The target is a DUF7344 domain-containing protein from Natronoarchaeum.

Target sequence: MVGTTTDTAAIAPLAHERRRTVLRRLREYGMPMTLADLADEVVGSENDEPVPELSGEEVTRVAARLHHVDLPKLAEAGFLTYDLQTNVVRLSERGETFDYETIPMAMP

Starting binder, a nanobody numbered sequentially along its chain: QVQLVESGGGLVQPGGSLRLSCAASGFIFSESLMYWVRQAPGKGPEWLSHMMALVDKKKYTDSVKGRFTISRDNAKNTLYLQMNSLKPDDTAVYYCVARVGGIPVKRYWGQGTQVTVSS

Modelled complex:
């Protein structure tokens, strides 16, 4: 089947590991997630431990970055919607189906 | 104002059961991540269990899995922890914790309820 050619600017947000983690967790659960739930999942994934961090400082920092940077960039690129009044994140159809695992990661 | 009030603690013999409750107010309970955490004398806090807000997902630390059950009643704004097969090592102050969505995401703790498992 013919692959879909994607504008480099449209996929640049996915050259970031945390943003791929966001999409993977939303796909895995198949349901919308609150910012708080998502931040806990991201911290667990980044620490390679499924148990949420008790201190809360790392979760608070990750949630703030998700809110101010990562979720807006993913929403702008059409992979999810983020409702600022409820802080609920939902995958879009593109976010559910797009194959981003073949896109190179951004270098530091 | 956010309030979390735990109840249901007490003295129980090994092998016994207790049900803890956490009455919540001042935030949208049904949209909040809820936790049970305990702190034994002289130790740091230990996460036991949590429930996600929208996804029907419950998680437990290994030491309580199969013995403790977390649940919530969104109509009553109440979180529960059913504790069965209690052991002396379960002696601790038990806390209800909420992570409330917003900016920033805020963590709130209750005042705790004492559970003592002793002969």
């Amino acid at each position: 089947m013919v692959g879909t050619t994607t504008d480099t600017a449209a996929i640049a947000p996915l050259a970031h590991e945390r943003r791929r983690t966001v999409l993977r967790r939303l796909r895995e659960y198949g349901m919308p997630m609150t910012l708080a739930d998502l931040a806990d999942e991201v911290v667990g994934s980044e620490n390679d431990e499924p148990v949420p961090e008790l201190s809360g400082e790392e979760v608070t920092r990750v949630a703030a970055r998700l809110h101010h940077v990562d979720l807006p960039k993913l929403a702008e690129a059409g992979f999810l919607t983020y409702d600022l009044q409820t802080n609920v994140v939902r995958l879009s159809e593109r976010g559910e189906t797009f194959d981003y695992e073949t896109i190179p990661m951004a270098m530091p | 104002q956010v309030q979390l009030v735990e109840s249901g603690g007490g003295l129980v013999q090994p092998g016994g059961s207790l049900r803890l409750s956490c009455a919540a107010s001042g935030f949208i309970f049904s949209e909040s991540l809820m936790y049970w955490v305990r702190q034994a004398p002289g130790k740091g806090p230990e996460w036991l269990s949590h429930m996600m807000a929208l996804v029907d997902k419950k998680k437990y630390t290994d030491s309580v899995k199969g013995r403790f059950t977390i649940s919530r009643d969104n109509a009553k704004n109440t979180l529960y922890l059913q504790m069965n097969s209690l052991k002396p090592d379960d002696t601790a102050v038990y806390y209800c914790v909420a992570r409330v969505g917003g900016i920033p995401v805020k963590r709130y703790w209750g005042q705790g309820t004492q559970v003592t498992v002793s002969s």

All structures and binding outcomes here are computed predictions, not measurements.

Problem: Binder Arg99, in CDR3, forms a salt bridge with target Asp40 and rests against target Val59. Is the R99K mutant predicted to bind more strongly or more weakly than the reference, the best design so far (here, the starting sequence)?

Solution: More weakly, so the swap is dropped. The mutant has no reliable modelled position on the target. Lysine keeps the charge, which suggests that arginine's reach or its broad hydrogen-bonding tip also matters.

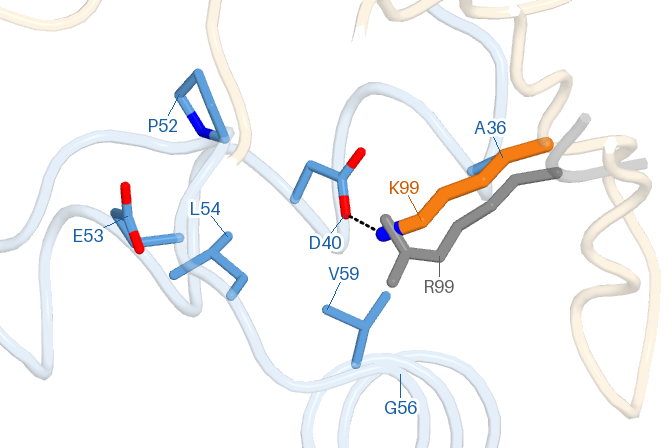
R99K near target Asp40 and Val59, with the old side chain in gray, the new one in orange and target residues in blue. Throughout, dashed lines are the polar contacts of just the one model drawn; the text goes by what most predictions agree on, which may be fewer bonds.

Problem: Binder Pro104, in CDR3, only grazes target Thr60. What is the predicted effect of P104I on binding?

Solution: Neutral, and the reference stays. Isoleucine also just brushes Thr60. Binder Arg99 gains contact with target Ala36, and binder Arg107 a salt bridge with target Asp40, but these additions bring no clear benefit.

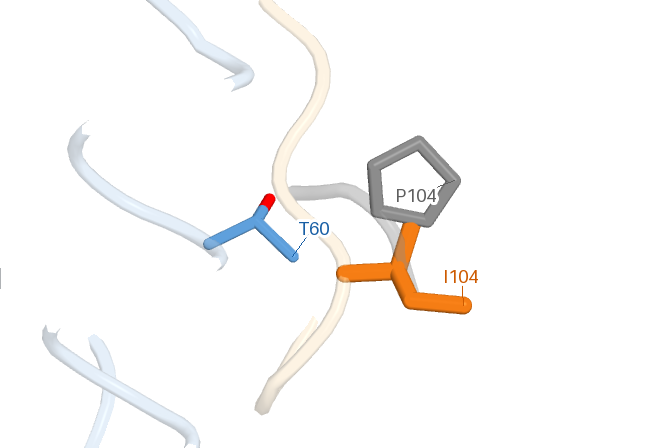
P104I beside target Thr60.

Problem: In the binder's CDR2, the Ala53 backbone hydrogen-bonds to target Asp37, and Lys59 forms a salt bridge with target Glu41. What is the likely effect of A53N with K59R?

Solution: A predicted loss in binding, so neither swap is kept. The complex is too uncertain to reveal new contacts. Either larger side chain might disturb a closely fitted polar contact, but their effects cannot be separated.

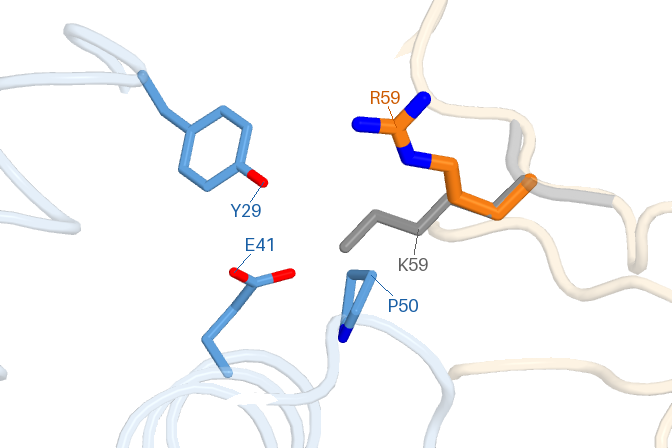
K59R with target Tyr29, Glu41 and Pro50.

Problem: Binder Ile103, in CDR3, lies against target His67. A quick check on I103S: is the prediction a gain, a loss or a wash?

Solution: A loss, and isoleucine stays. No dependable binding arrangement emerges. Serine is small and polar, and probably cannot supply the nonpolar surface that isoleucine lays against the histidine ring.

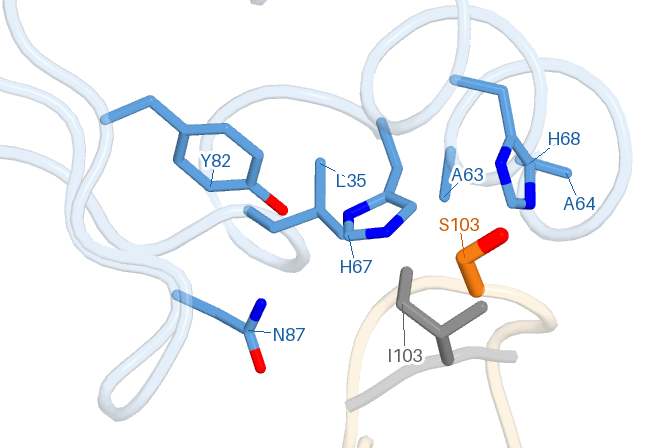
I103S among target Leu35, Ala63, His67 and His68.

Problem: I103D replaces the same binder isoleucine, next to target His67, with an acid. Should its predicted effect be labelled gain, loss or neutral?

Solution: Loss, leaving the reference unchanged. The binder's placement is again unclear. Like serine, aspartate removes hydrophobic surface, and its charge may add a cost when shielded from water.

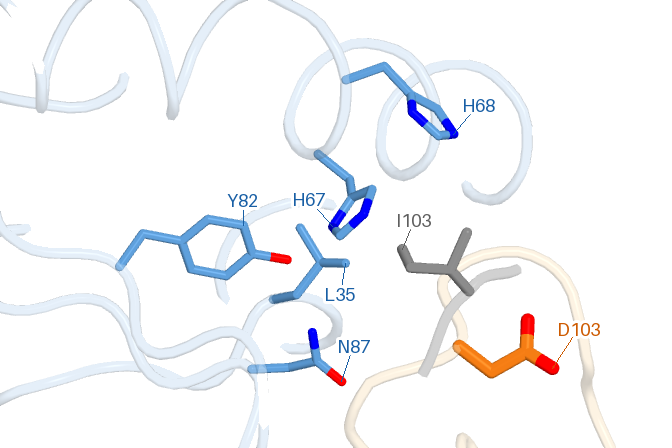
I103D near target Leu35, His67 and Asn87.

Problem: In CDR2, binder Lys57 leans on target Tyr29, while binder Lys59 pairs with target Glu41. Which better describes the prediction for K57I with K59M: a stronger binder than the reference, or a weaker one?

Solution: A weaker one, and both lysines stay. No trustworthy complex is available to inspect. Removing positive charges beside an acidic patch is a plausible cause, though either swap could be responsible.

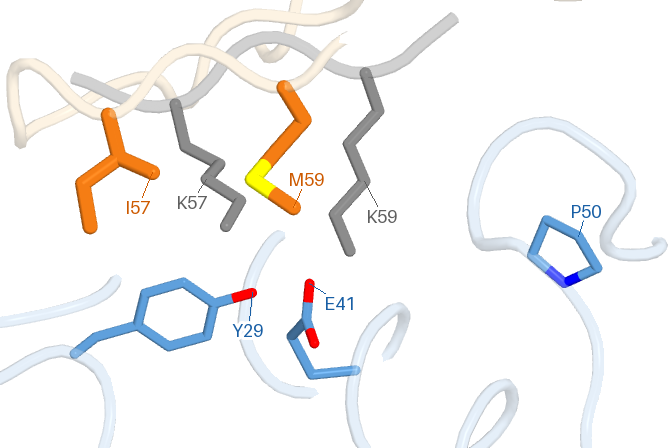
K57I and K59M with target Tyr29, Glu41 and Pro50.

Problem: Binder Gly101 lightly touches target Ala36 and Asn87, and binder Ile103 meets target His67. How is G101D with I103D expected to affect binding?

Solution: Negatively, so the pair is discarded. Its contacts cannot be assigned reliably. Because I103D already weakens predicted binding alone, this mutant says little about aspartate at binder position 101.

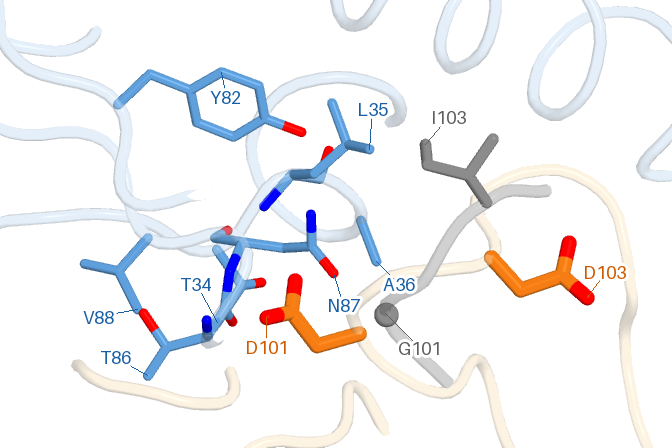
G101D and I103D near target Leu35, Ala36 and Asn87.

Problem: In CDR2, binder His50 skims target Pro52, and binder Leu54 nestles against target Thr34 and Val88. What is the likely effect of H50D with L54F?

Solution: A loss in predicted binding, and the reference stands. The modelled placement is uncertain. Aspartate may be repelled by the target's nearby acids, or phenylalanine may be too bulky for leucine's niche; neither is tested alone.

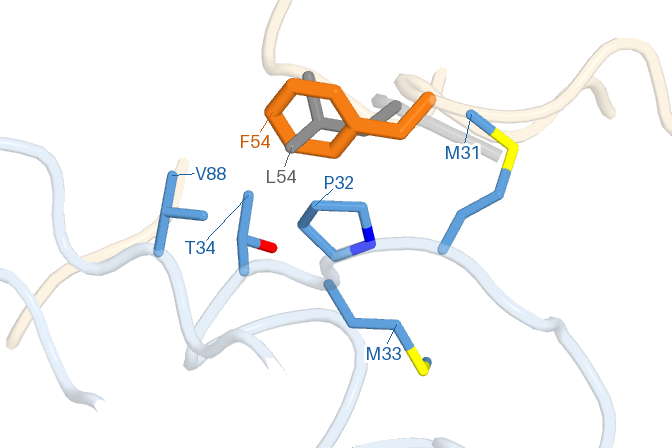
L54F with target Pro32, Met33, Thr34 and Val88.

Problem: I103T puts threonine where binder Ile103 contacts target His67. Is the expected result a gain, a loss or a wash?

Solution: A loss, with no convincing bound structure, so Ile103 remains. Threonine branches like isoleucine but is shorter and carries a hydroxyl. Together with serine and aspartate, it suggests that this position needs a sizeable nonpolar side chain.

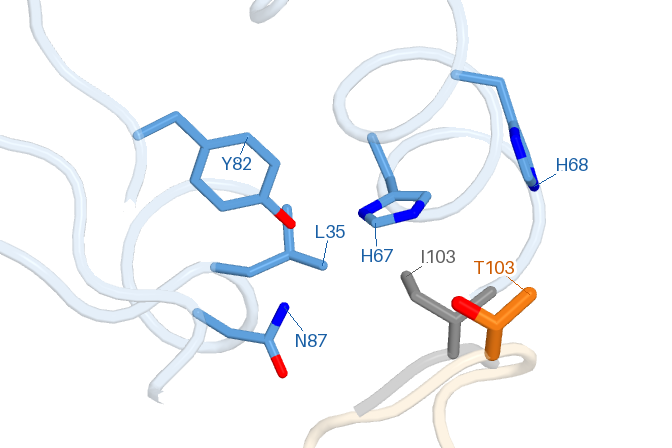
I103T near target Leu35, His67 and His68.

Problem: Binder Met52, in CDR2, lies among target Tyr29, Met33, Asp37 and Glu41. Binder Val97, at the base of CDR3, has no steady target contact. Is M52Y with V97M best labelled gain, loss or neutral for predicted binding?

Solution: Gain, and a large one. This mutant becomes the reference, carrying both swaps forward. Binder Tyr52 fits against target Met33, Asp37, Asp40 and Glu41, and hydrogen-bonds to Asp40 and to both the side chain and backbone of Glu41. Binder Met97 still makes no lasting contact. Elsewhere, binder Val37 meets target Leu54, binder Val55 meets target Met33, and binder Lys59 adds a salt bridge with target Asp40.

Tyrosine plausibly suits this patch because its ring preserves packing while its hydroxyl can donate a hydrogen bond to an acid. However, Met97 could help indirectly by shaping the binder, so the credit belongs to the pair.

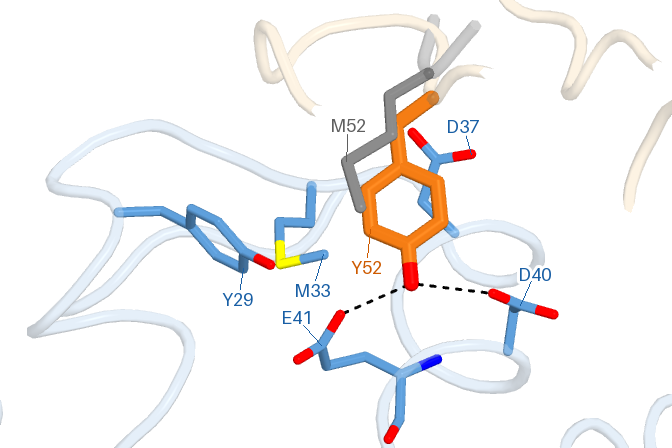
M52Y among target Tyr29, Met33, Asp37, Asp40 and Glu41.

Problem: Binder Leu54 now sits against target Pro32, Met33, Thr34 and Val88. Is the L54I mutant predicted to be a stronger binder than the reference, or a weaker one?

Solution: A much weaker one, so leucine stays. The mutant cannot be placed with confidence. Isoleucine has the same size and similar hydrophobicity but branches closer to the backbone, so shape appears to matter, either for the target surface or for the loop itself.

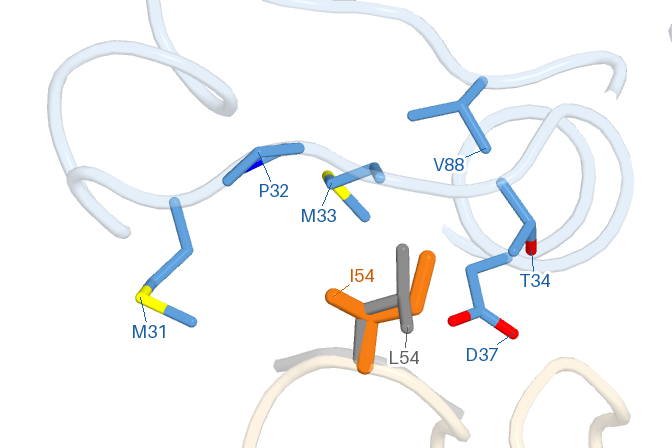
L54I with target Pro32, Met33, Thr34 and Val88.

Problem: L54Y with K57M changes that binder leucine beside target Thr34 and Val88, along with the binder lysine on target Tyr29. What is the computed effect on binding?

Solution: Negative, and strongly so; neither swap is kept. The new contacts are uncertain. A poor fit for the tyrosine ring would agree with the sensitivity of binder position 54, but losing the lysine may also contribute.

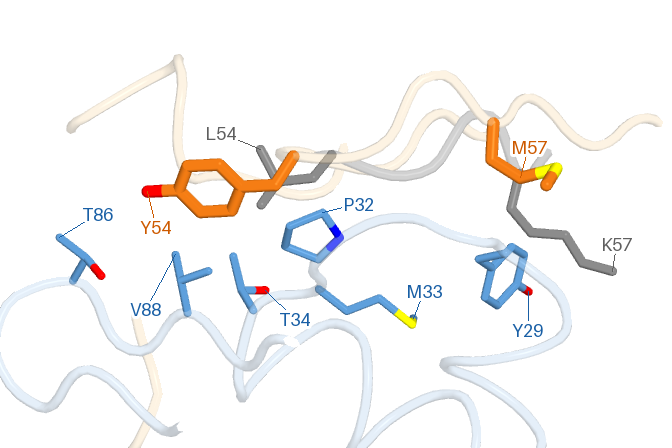
L54Y and K57M near target Tyr29, Met33, Thr34 and Val88.

Problem: Binder Lys59 forms salt bridges with target Asp40 and Glu41 in the reference. What is the likely effect of K59P?

Solution: A large loss in predicted binding, so lysine is retained. Proline has no stable contact with the target, and the interface shifts. Binder Val37, Trp47 and His50 lose interactions with target Leu54, Val51 and Asp40, respectively. New contacts, including a salt bridge from binder Arg99 to target Asp40, do not compensate. Proline removes the charge and may also distort the backbone, since it lacks an amide hydrogen and restricts rotation.

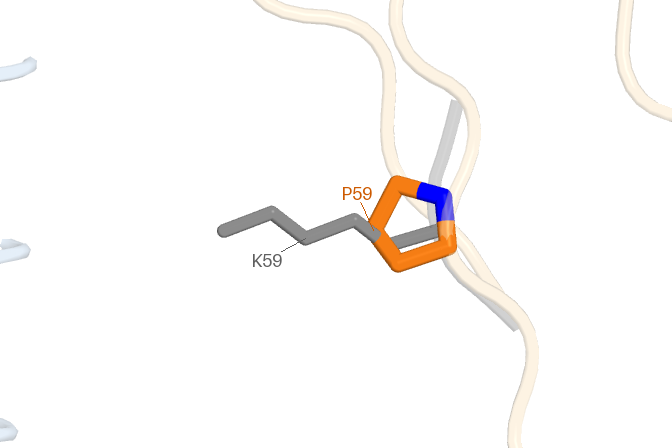
K59P, with no target residue near enough to be drawn.

Problem: Binder Tyr52 touches target Met33 and Asp37 and hydrogen-bonds to target Asp40 and Glu41. A quick check on Y52D: predicted gain, loss or wash?

Solution: A large loss, and tyrosine stays. The mutant yields no credible complex. Aspartate gives up the ring and brings negative charge into an acidic cluster, so lost packing and repulsion probably act together. Both methionine and tyrosine offer uncharged bulk here.

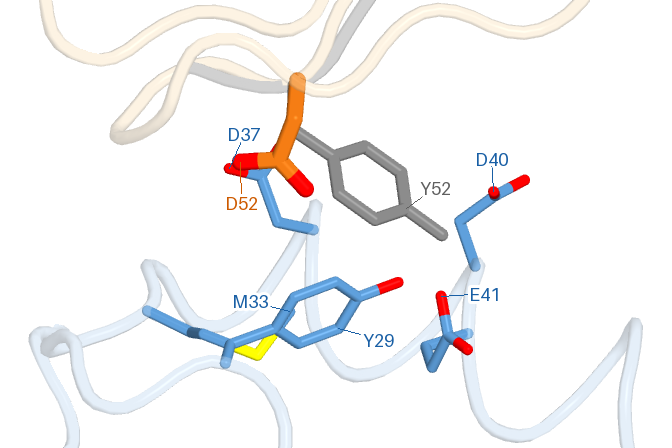
Y52D facing target Met33, Asp37, Asp40 and Glu41.

Problem: In CDR3, binder Gly101 only brushes target Ala36 and Asn87, while binder Arg107 touches target Ser55 and hydrogen-bonds to its backbone. Which label fits the prediction for G101W with R107H: gain, loss or neutral?

Solution: Neutral, so the reference holds. Binder Trp101 reaches target Leu35, His67 and Asn87, and binder His107 rests on target Gly56. The backbone of binder Leu54 gains a hydrogen bond to target Asp37, but binder Ile103 loses contact with target Leu35. Tryptophan may partly be taking over surface that its neighbour already covers.

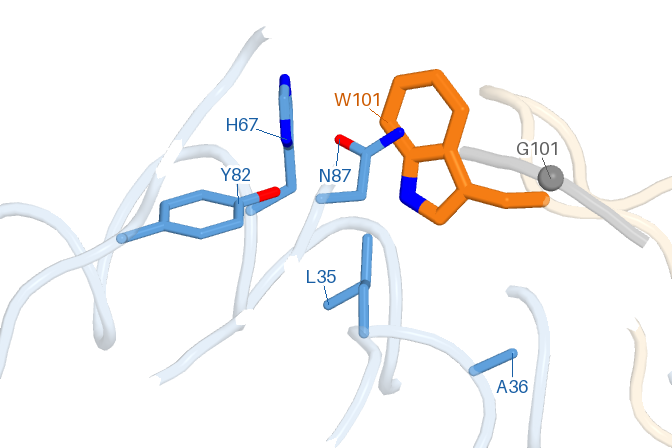
G101W among target Leu35, Ala36, His67 and Asn87.

Problem: Binder Leu54 contacts target Pro32, Met33, Thr34 and Val88, and binder Lys57 lies along target Tyr29. Is L54Q with K57G expected to give a stronger binder than the reference, or a weaker one?

Solution: A far weaker one, and the pair is dropped. How it would sit on the target is unresolved. Glutamine makes a nonpolar contact polar, while glycine removes a side chain and may loosen CDR2. Either could account for the result.

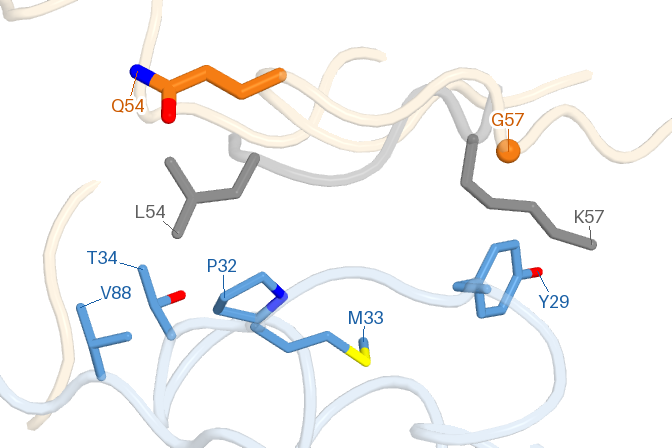
L54Q and K57G near target Tyr29, Pro32, Thr34 and Val88.

Problem: Binder Arg107 contacts target Ser55 and hydrogen-bonds to its backbone. What is the predicted effect of R107H alone?

Solution: Positive, and this mutant becomes the reference. Binder His107 lies against target Gly56 and hydrogen-bonds to target Thr60. A compact polar ring seems to suit this junction of loop and helix better than a long, flexible arginine. Since the same swap gives no net improvement alongside G101W, the tryptophan appears to cancel its benefit despite making contacts of its own.

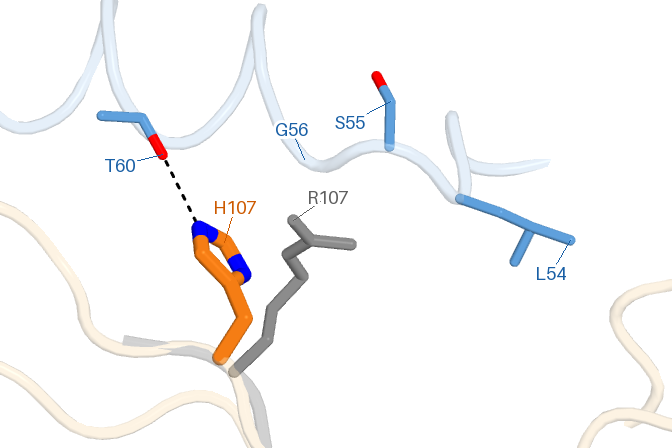
R107H with target Leu54, Ser55, Gly56 and Thr60.

Problem: Binder Val105, in CDR3, scarcely reaches target Thr60 and Ala63. What is the likely effect of V105I?

Solution: A gain in predicted binding, and the swap joins the reference. Binder Ile105 settles against target Ala36 and Ala63, while binder Arg99 picks up contact with target Val59. Isoleucine's extra carbon probably fills a small nonpolar gap between the alanines that valine leaves open.

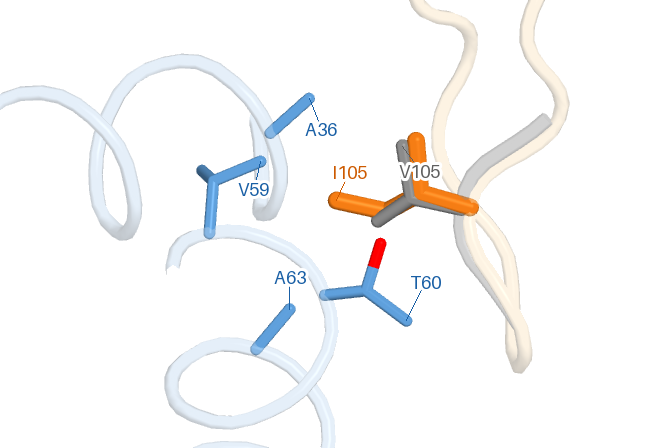
V105I among target Ala36, Val59, Thr60 and Ala63.

Problem: Binder His107 rests on target Gly56 and hydrogen-bonds to target Thr60. Is H107Y a predicted gain, loss or wash?

Solution: A loss, so histidine stays. Tyrosine keeps both interactions and adds a hydrogen bond to the Gly56 backbone, while binder Ile103 gains contact with target Ala63 and Ala64. However, hydrogen bonds disappear between binder Arg99 and the target Leu54 backbone, and between the binder Gly102 backbone and target Asn87. The local contacts do not explain the loss; the larger ring may shift the rest of CDR3.

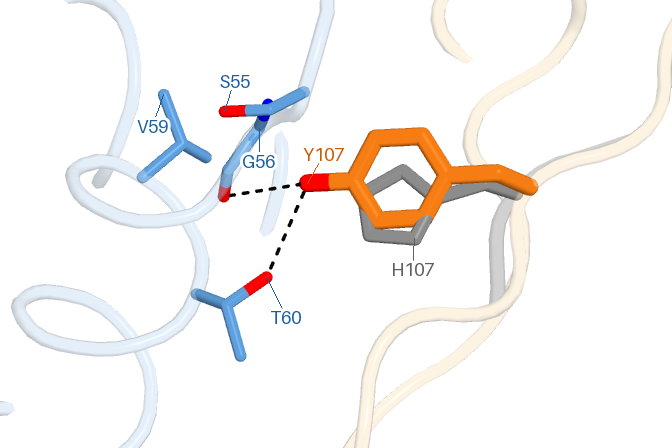
H107Y with target Ser55, Gly56, Val59 and Thr60.

The best design overall carries M52Y, V97M, V105I and R107H. It is predicted to bind far better than the starting nanobody, and its interface is modelled with confidence.

Final sequence: QVQLVESGGGLVQPGGSLRLSCAASGFIFSESLMYWVRQAPGKGPEWLSHMYALVDKKKYTDSVKGRFTISRDNAKNTLYLQMNSLKPDDTAVYYCMARVGGIPIKHYWGQGTQVTVSS

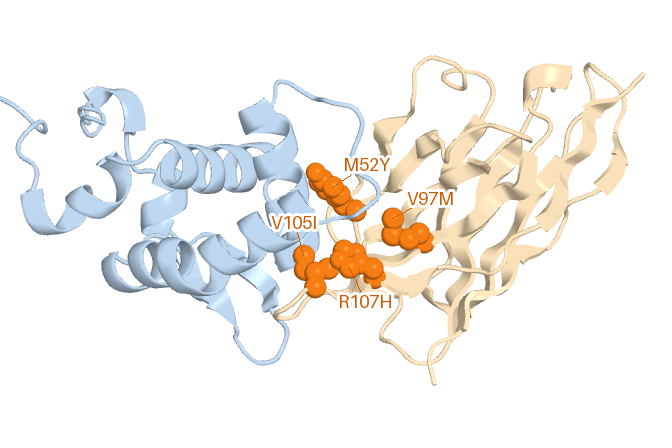
The final complex, with the target in pale blue, the binder in pale orange and the side chains changed by M52Y, V97M, V105I and R107H as orange spheres.

Against the target's acidic patch of Asp37, Asp40 and Glu41, the predictions favor hydrogen-bond donors and positive charge. The binder supplies these through Tyr52, His50, the Ala53 backbone and Lys59. Tyr52 also provides a ring for packing, although its advantage over methionine is seen only together with Met97. Next to this patch, binder position 54 favors the particular shape of leucine against target Pro32, Met33, Thr34 and Val88, while binder Val55 and Lys57 cover target Tyr29.

In CDR3, the predictions favor closely fitted side chains: isoleucine at 103 against target Leu35 and His67, isoleucine at 105 against target Ala36 and Ala63, and a compact, polar histidine at 107 beside target Gly56 and Thr60. Binder position 99 favors arginine, which reaches the backbone of target Glu53 and Leu54. The binder's framework adds a nonpolar surface, with Val37, Pro45 and Trp47 supporting the target loop that holds Val51, Pro52 and Leu54.

The binder changes to avoid, on these predictions, are aspartate at 52, isoleucine at 54, proline at 59, lysine at 99 and small polar or acidic residues at 103. Tryptophan at 101 and tyrosine at 107 are also disfavored, as each adds contacts of its own while neighbouring residues lose some of theirs.